Point mutations in a nanobody against a DKNYY domain-containing protein

The starting design is a 126-residue nanobody (VHH) set against a DKNYY domain-containing protein from Elizabethkingia anophelis. All structures and outcomes described here are computed predictions, and none is an experimental measurement.

Target sequence: MMHQTFYFSDGSSADGTTQISSGYAKDKHQVYCYDHTGKVKILKGADPKTFVSCNNGKFAKDSRYIYYYFHQIKKADPKTWKLLDLEEGYSCDAKHAFRFKTCLKNTDIATLSIYEFTDKEGYTTKFLKDKNGLFDLDGTRITEDKLKKDYA

Starting binder sequence: QVQLVESGGGLVQAGGSLRLSCAVSGRSLSGYNMGWFRQAPGKEREFVATILPAIDETLYADSVKGRFTISRDTAKNMVFLQMNSLKIEDTALYYCAVGSPDIIVNIIGAERYQYWGQGTQVTVSS

Predicted complex (target, then binder):
Amino acid sequence: MMHQTFYFSDGSSADGTTQISSGYAKDKHQVYCYDHTGKVKILKGADPKTFVSCNNGKFAKDSRYIYYYFHQIKKADPKTWKLLDLEEGYSCDAKHAFRFKTCLKNTDIATLSIYEFTDKEGYTTKFLKDKNGLFDLDGTRITEDKLKKDYA
Amino acid sequence: QVQLVESGGGLVQAGGSLRLSCAVSGRSLSGYNMGWFRQAPGKEREFVATILPAIDETLYADSVKGRFTISRDTAKNMVFLQMNSLKIEDTALYYCAVGSPDIIVNIIGAERYQYWGQGTQVTVSS
């Protein structure tokens, strides 16, 4: 069994056997991650020299890619990428918006904002919105009227 | 604050079906892992199924694959377990569980889930 070096939120490492709940580890040659079943996989395409964990292991990046756990966030540009909401997984770069690992199609980044809806019981849900309307939590477009009906 | 209420348990003959429901209140489930565990008398609580919406994945214990289906209604904060082709070995107290979206690694462990319901009994007879 290969021993792994694990990383914390700032990309620092612990040699040897330290258990890391973030799911990342690296050596000089590879970055490793645990998948949702607990199996260790090589994080393909990751550069261990520039790889850093973000937000205590939920997101990570290297010089070329953004990662959400063991997935590359396709189309995300690490040079302009920023997190918008950690709990709901909202992020964007100069061209695209994302929820967790999924690229939201046809977003207008210049008008992007978070829309909050609070129901009668005081329960608040956060949605992405641009000039063309709202996105439901599954990433599809939704009208404000339907959203208020569904989340009432 | 967060409350989970299971329902739909009962007595059913082997080969039959049941549908369990879990109503979750007190917070949105949009990124949370939602799962089902079960515990037979004298045994440890064991993993059954989970939904990881943040990575768009589901996971099933090998013993229930092909027979059980987990699903959710995010707008209503509900999670469901459809159980088909039930076996006597499926007899257990079934728990709904909710886990932080910060943890998607090795999600079969009960320690990965912070909120638990009281359970609903499923009894399968011959």
């Amino acid at each position: 069994m290969m021993h792994q070096t694990f990383y914390f939120s700032d990309g620092s490492s612990a040699d040897g056997t330290t258990q890391i709940s973030s799911g990342y580890a690296k050596d000089k040659h590879q970055v490793y991650c645990y998948d949702h079943t607990g199996k260790v996989k090589i994080l393909k395409g990751a550069d261990p020299k520039t790889f850093v964990s973000c937000n205590n292991g939920k997101f990570a990046k290297d010089s070329r890619y953004i990662y959400y756990y063991f997935h590359q966030i396709k189309k995300a540009d690490p040079k302009t990428w920023k997190l918008l909401d950690l709990e709901e997984g909202y992020s964007c770069d100069a061209k695209h918006a994302f929820r967790f690992k999924t690229c939201l199609k046809n977003t207008d980044i210049a008008t992007l904002s978070i829309y909050e809806f609070t129901d009668k019981e005081g329960y608040t849900t956060k949605f992405l919105k641009d000039k063309n309307g709202l996105f439901d939590l599954d990433g599809t477009r939704i009208t404000e009227d339907k959203l208020k009906k569904d989340y009432a | 604050q967060v409350q989970l209420v299971e329902s739909g348990g009962g007595l059913v003959q082997a080969g039959g079906s049941l549908r369990l429901s879990c109503a979750v209140s007190g917070r949105s489930l949009s990124g949370y892992n939602m799962g089902w565990f079960r515990q037979a008398p004298g045994k440890e609580r064991e993993f059954v199924a989970t939904i990881l919406p943040a990575i768009d994945e589901t996971l099933y214990a090998d013993s229930v694959k092909g027979r059980f289906t987990i699903s959710r209604d995010t707008a209503k904060n509900m999670v469901f377990l459809q159980m088909n082709s039930l076996k006597i070995e499926d007899t257990a107290l079934y728990y709904c569980a909710v886990g932080s979206p910060d943890i998607i690694v090795n999600i079969i462990g009960a320690e990965r889930y912070q909120y638990w319901g009281q359970g609903t009994q499923v009894t399968v007879s011959s």

Residues are numbered sequentially along each chain, not by an antibody scheme. All three binder CDRs reach the target. In CDR1, Arg27 rests against target Tyr123 and Ser30 against target Leu137. In CDR2, Leu52, Ile55, Glu57 and Leu59 gather around target His36, while Ala54 meets target Tyr68 and Phe100. In CDR3, Asp102 forms a salt bridge with target Lys58, Ile104 and Val105 lie against target Tyr69, and Asn106 and Ile107 pair their backbones with that of target His36. This design is the first running best.

Round 1. The mutations are S28D and I55E. Binder Ser28 has no persistent contact, whereas Ile55 sits among target His36, Tyr68, Phe70 and His71. By prediction, the variant should bind less tightly than the running best, and it is dropped. It settles into no reliable pose, so its contacts cannot be read. A carboxylate among aromatic rings would be costly to strip of water, but the aspartate at 28 may also contribute.

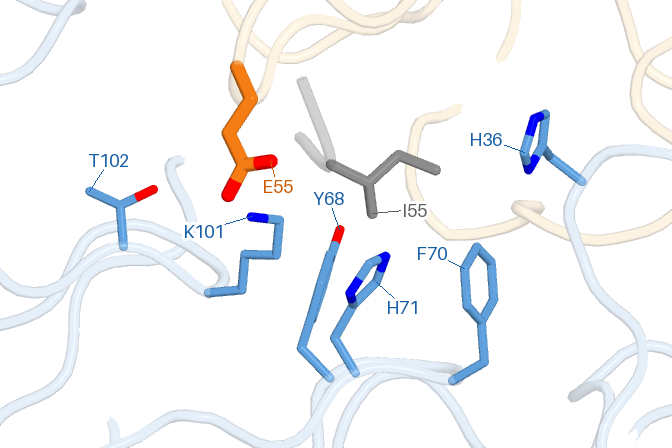
I55E, laid onto the earlier pose, near target His36, Tyr68, Phe70 and His71, with the old side chain in gray, the new one in orange and target residues in blue. Only one of the repeated predictions is pictured each time, with dashes for its possible hydrogen bonds; the text follows the consensus of the predictions, so the two can differ.

Round 2. R27W replaces the binder arginine that lies against target Tyr123, and I55Y replaces the isoleucine in the aromatic cluster. The resulting binder is a weaker predicted hit than the running best and is not kept. Its placement on the target is uncertain. Tyrosine may be too bulky for the space at 55, although the effect of tryptophan at 27 cannot be separated from it.

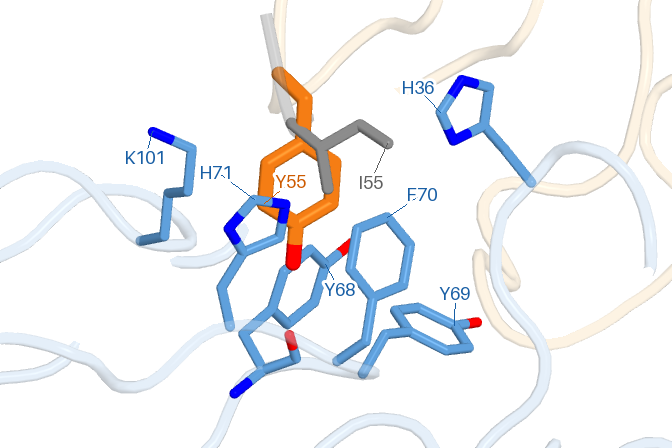
I55Y, laid onto the earlier pose, with target His36, Tyr68, Tyr69, Phe70 and His71.

Round 3. A54V and P101E are made together. Binder Ala54 contacts target Tyr68 and Phe100, and Pro101 only grazes target Tyr68 and Glu87. For the binder carrying both, the modelled association is disfavored relative to the running best, which stands. No dependable pose emerges. Valine could crowd the rings beside position 54, and glutamate at 101 could repel target Glu87.

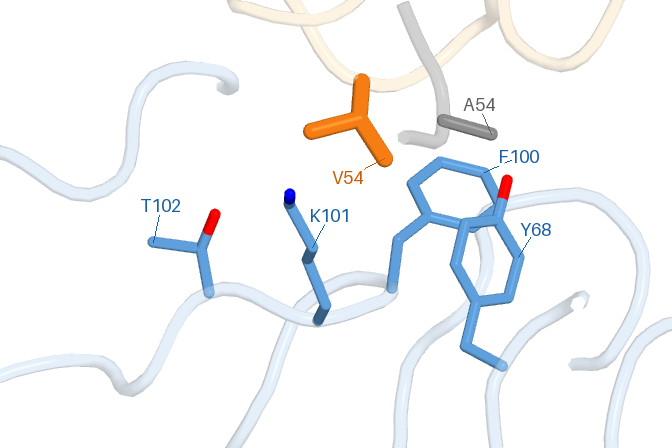
A54V with target Tyr68, Phe100, Lys101 and Thr102.

Round 4. I55Q alters the binder's contact with the aromatic cluster, and N106V alters a residue whose backbone hydrogen-bonds to that of target His36. Against the target, the variant is predicted to perform worse than the running best, and it is discarded. The binding arrangement is unresolved. Glutamine brings a polar amide to a site that held a hydrocarbon, while β-branched valine might distort the backbone geometry at 106.

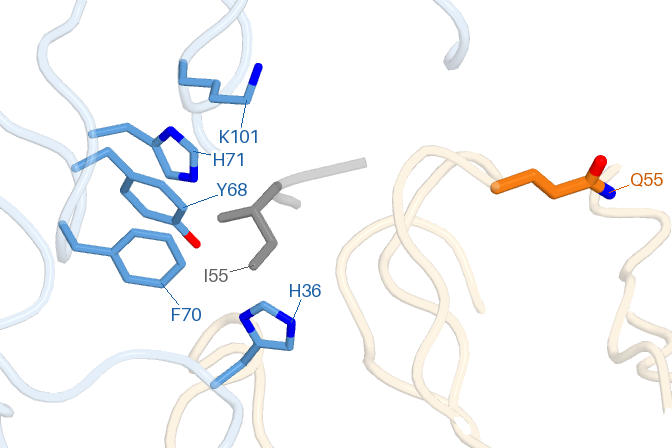
I55Q, laid onto the earlier pose, with target His36, Tyr68, Phe70 and His71.

Round 5. S30I is combined with A54V. Binder Ser30 touches target Leu137, and Ala54 touches target Tyr68 and Phe100. In the computational screen, the pair is predicted to weaken binding and is set aside. The complex has no well-defined pose. Valine at 54 has now appeared with different partners and the same result, which suggests limited room there without proving it.

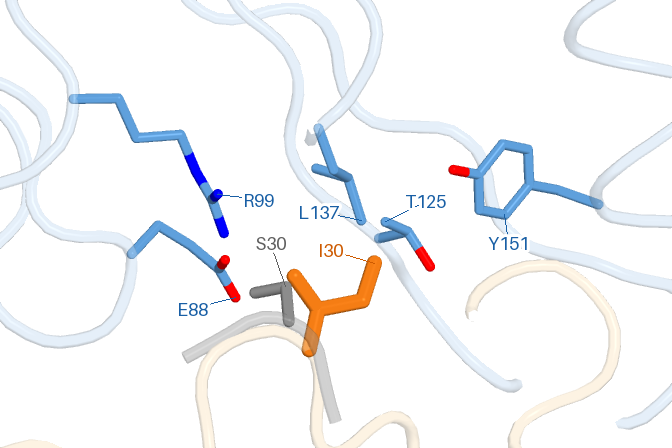
S30I, laid onto the earlier pose, with target Arg99, Leu137 and Tyr151.

Round 6. The mutations are S30D, beside target Leu137, and D102F. Binder Asp102 forms the salt bridge to target Lys58 and a hydrogen bond from its backbone to target Tyr69. With these changes the binder is expected to bind less avidly, so the starting design remains the running best. No trustworthy pose is obtained. Phenylalanine cannot pair with the lysine's charge, and aspartate at 30 would lie near the acidic target loop holding Asp136 and Asp138. Either could account for the result.

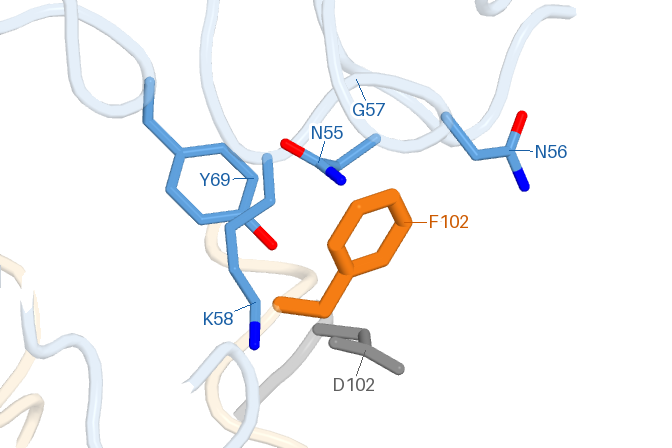
D102F, laid onto the earlier pose, with target Asn56, Gly57, Lys58 and Tyr69.

Round 7. S28N is tested alone, at a CDR1 position where serine makes no lasting contact. The variant should, as modelled, bind far more tightly than the running best, and it takes that place. Binder Asn28 hydrogen-bonds to the backbone of target Asp150 and lies against Tyr151, both in a helix near the end of the target chain. Binder Asp102 also gains a backbone hydrogen bond to target Tyr68 and a contact with Glu87. The amide apparently reaches an anchor that serine cannot, and this may steady the whole pose.

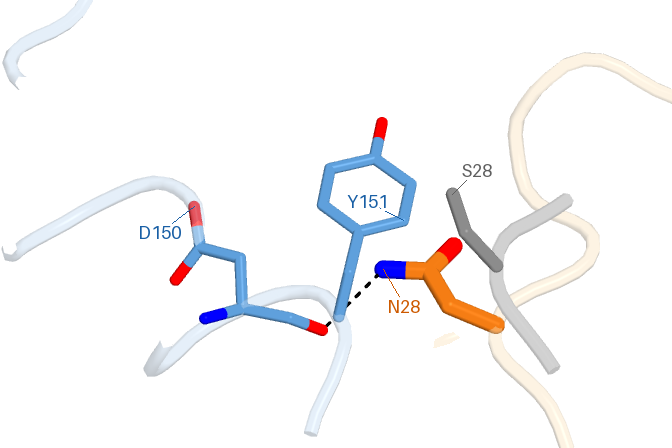
S28N, with the old binder laid onto the new pose, beside target Asp150 and Tyr151.

Round 8. S30K and G109R are added to the Asn28 design. Here binder Ser30 only brushes target Tyr151, and Gly109 has no regular contact. This binder is a predicted hit comparable to the running best, and neither mutation is retained. Lys30 forms salt bridges with target Asp136 and Asp138, and binder Asn106 gains a hydrogen bond to the backbone of target Gly38. Arg109 finds no stable partner. Lysine suits the acidic loop, but exposed salt bridges may add little, or the arginine may offset them.

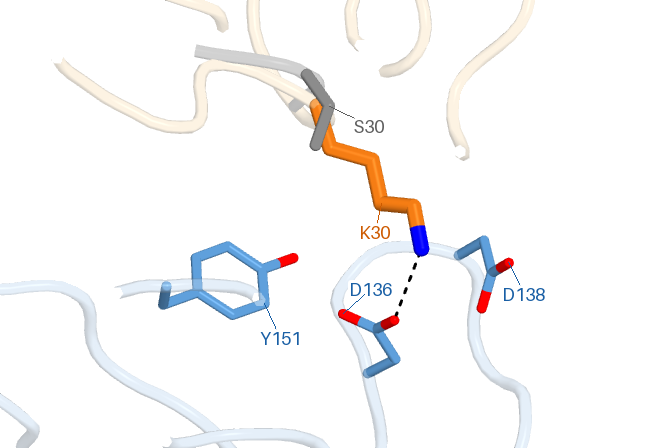
S30K with target Asp136, Asp138 and Tyr151.

Round 9. N28Q adds a methylene to the binder side chain that engages target Asp150 and Tyr151. The computed association is disfavored relative to the running best, and asparagine stays. Gln28 still touches Tyr151 but loses the hydrogen bond to the Asp150 backbone. Binder Ser30 gains a hydrogen bond to Tyr151, while Asp102 loses contact with target Glu87. Since both side chains end in an amide, length is the likely cause, with glutamine overshooting the backbone.

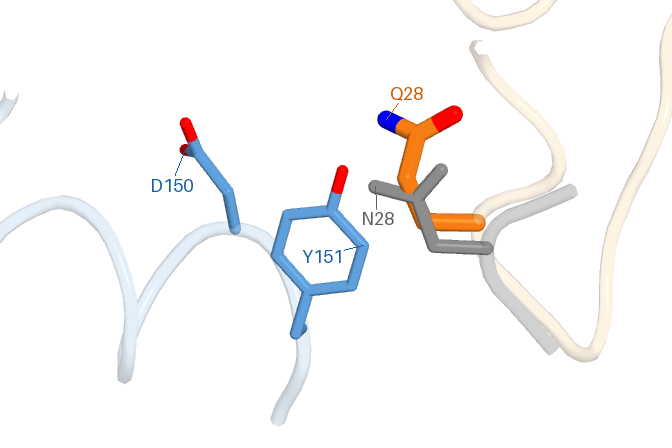
N28Q with target Asp150 and Tyr151.

Round 10. G31L is paired with I55V. Binder Gly31 lightly touches target Arg99 and Leu137. Ile55 now contacts target Tyr68, His71 and Lys101, with a hydrogen bond from its backbone to Lys101. The variant is predicted to perform far worse than the running best and is dropped. It yields no credible pose. One mutation adds bulk to CDR1 and the other trims a CDR2 side chain, and this round alone cannot apportion the loss.

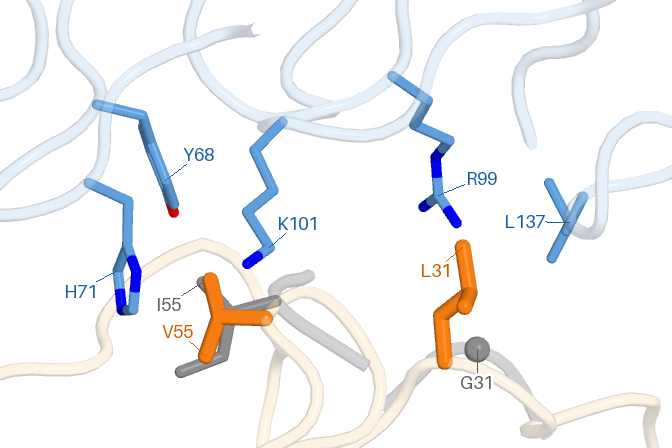
I55V and G31L with target Tyr68, His71, Arg99, Lys101 and Leu137.

Round 11. P101A and G109R both fall in CDR3, where binder Pro101 now leans on target Phe100 and Gly109 has no consistent contact. The screen predicts that the pair weakens binding, and it is not carried forward. Neither new residue holds a contact. Binder Val105 gains contacts with target Asp35 and Phe70, but Asn28 loses its hydrogen bond to target Asp150, and Asp102 leaves target Glu87. A shift in pose that loosens the CDR1 anchor is a plausible explanation.

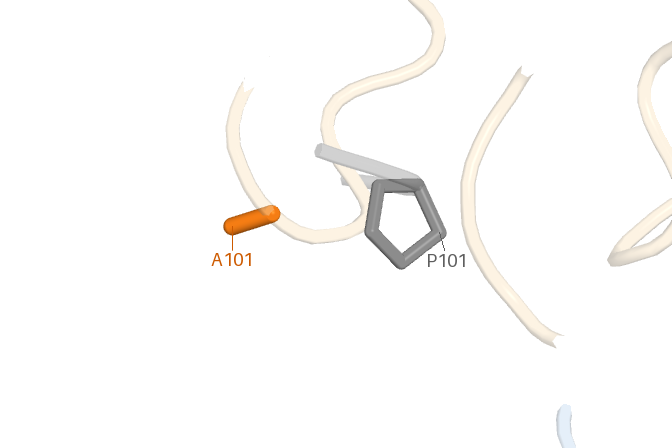
P101A, with the old binder laid onto the new pose and no target residue close enough to be drawn.

Round 12. G31L is tested by itself, replacing the binder glycine that skims target Arg99 and Leu137. The binder is expected to bind far less avidly, and the running best is unchanged. Leu31 contacts target Leu137 and Asp138, but the hydrogen bond from binder Asn28 to target Asp150 disappears. Leucine probably wedges CDR1 out of position or denies it a backbone shape available to glycine. This mutation could by itself account for round 10.

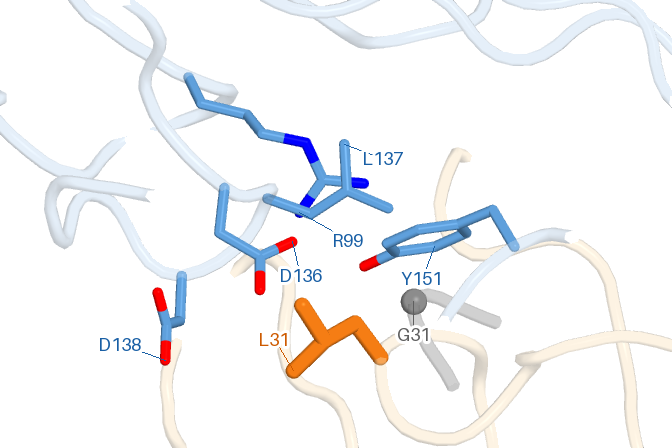
G31L with target Arg99, Asp136, Leu137, Asp138 and Tyr151.

Round 13. S30K is combined with I55V. Binder Ser30 has only a glancing contact with target Tyr151, and Ile55 lies against target Tyr68, His71 and Lys101. The variant should bind more tightly according to the prediction, and it becomes the running best. Lys30 forms a salt bridge with target Asp136, and Val55 preserves the isoleucine's contacts, including the backbone hydrogen bond. Binder Glu57 now meets target His71 and Ile107 settles against target His36, while Asp102 loses target Glu87. Charge pairing and a closer fit around the smaller valine may both help, but neither mutation is tested alone.

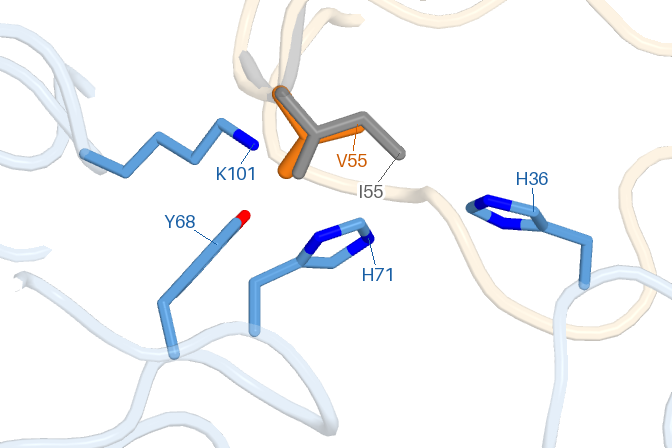
I55V with target His36, Tyr68, His71 and Lys101.

Round 14. R27S and I107V are made on the Asn28, Lys30, Val55 design. Binder Arg27 rests against target Tyr123, and Ile107 both touches target His36 and pairs with its backbone. The resulting binder is a weaker predicted hit than the running best and is not kept. Ser27 scarcely reaches Tyr123, and Val107 keeps the backbone bond but loses the packing. Binder Lys30 gains a salt bridge to target Asp150, and Arg112 a contact with target Ile20. These apparently fail to make up for the reduced cover of the two rings.

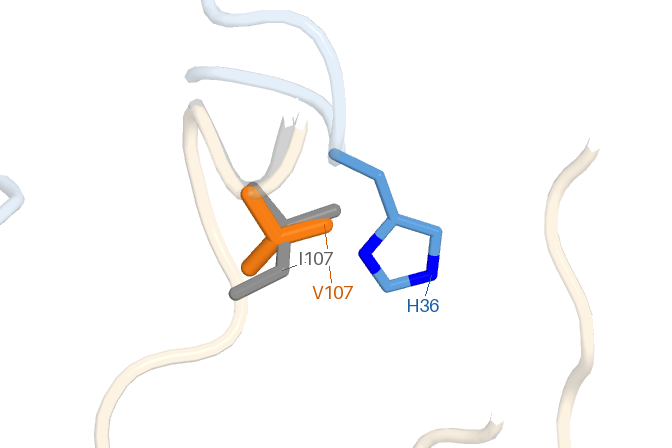
I107V with target His36.

Round 15. P101A is paired with I108V. Binder Pro101 contacts target Phe100, and Ile108 lies at the fringe of target His36 and Thr37. The modelled association is favored over the running best, and both mutations are adopted. Ala101 only brushes target Tyr68 and Phe100, Val108 remains peripheral, and binder Val55 loses its backbone hydrogen bond to target Lys101. The contacts do not explain the gain. Given round 11, the effect of alanine at 101 may depend on the accompanying mutations.

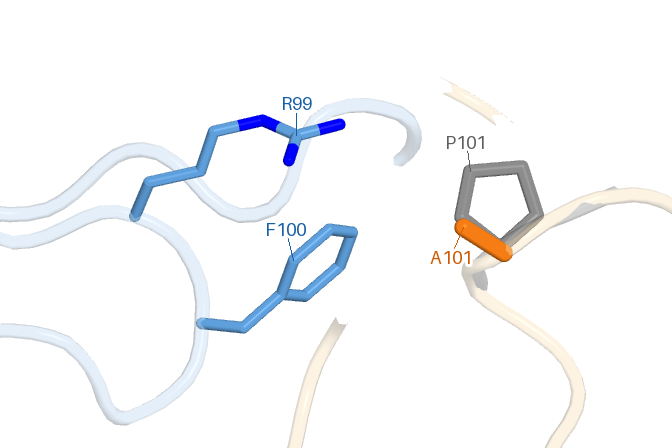
P101A with target Arg99 and Phe100.

The best design overall is that of round 15, which carries S28N, S30K, I55V, P101A and I108V. It is predicted to bind far better than the starting design, with a confidently modelled interface.

Final binder sequence: QVQLVESGGGLVQAGGSLRLSCAVSGRNLKGYNMGWFRQAPGKEREFVATILPAVDETLYADSVKGRFTISRDTAKNMVFLQMNSLKIEDTALYYCAVGSADIIVNIVGAERYQYWGQGTQVTVSS

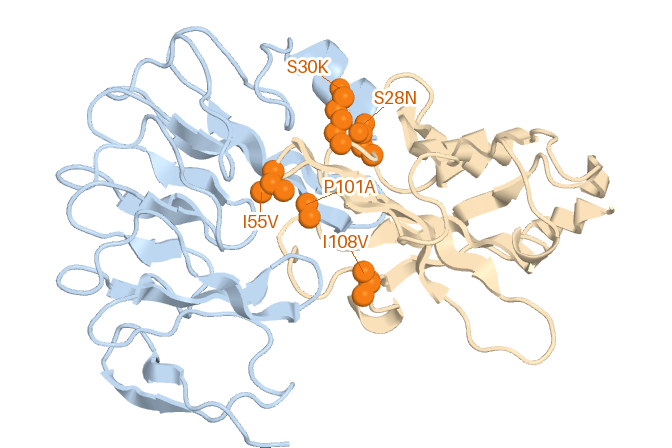
The final complex, with the target in pale blue, the binder in pale orange and the side chains that differ from the start as orange spheres.

The predictions most clearly favor asparagine at binder position 28, whose short amide reaches the backbone of target Asp150 and lies against Tyr151. Elsewhere in CDR1 they favor glycine at 31 and, less firmly, a long side chain at 27 against target Tyr123 and lysine at 30 facing target Asp136. In CDR2, the preferred designs present compact nonpolar residues: alanine at 54 against target Phe100, and valine or isoleucine at 55 against target Tyr68, His71 and Lys101. In CDR3, they keep Asp102 paired with target Lys58, hydrophobic Ile104 and Val105 on the target tyrosines, and the backbones of 106 and 107 bonded to target His36, with isoleucine at 107 covering that residue.

The predictions argue directly against leucine at binder position 31 and glutamine at 28. Evidence from paired mutations also cautions against charged, polar or aromatic residues at 55, added bulk at 54, loss of the acid at 102, and shorter side chains at 27 and 107. New contacts are a poor trade in these models when they come at the cost of the Asn28 hydrogen bond.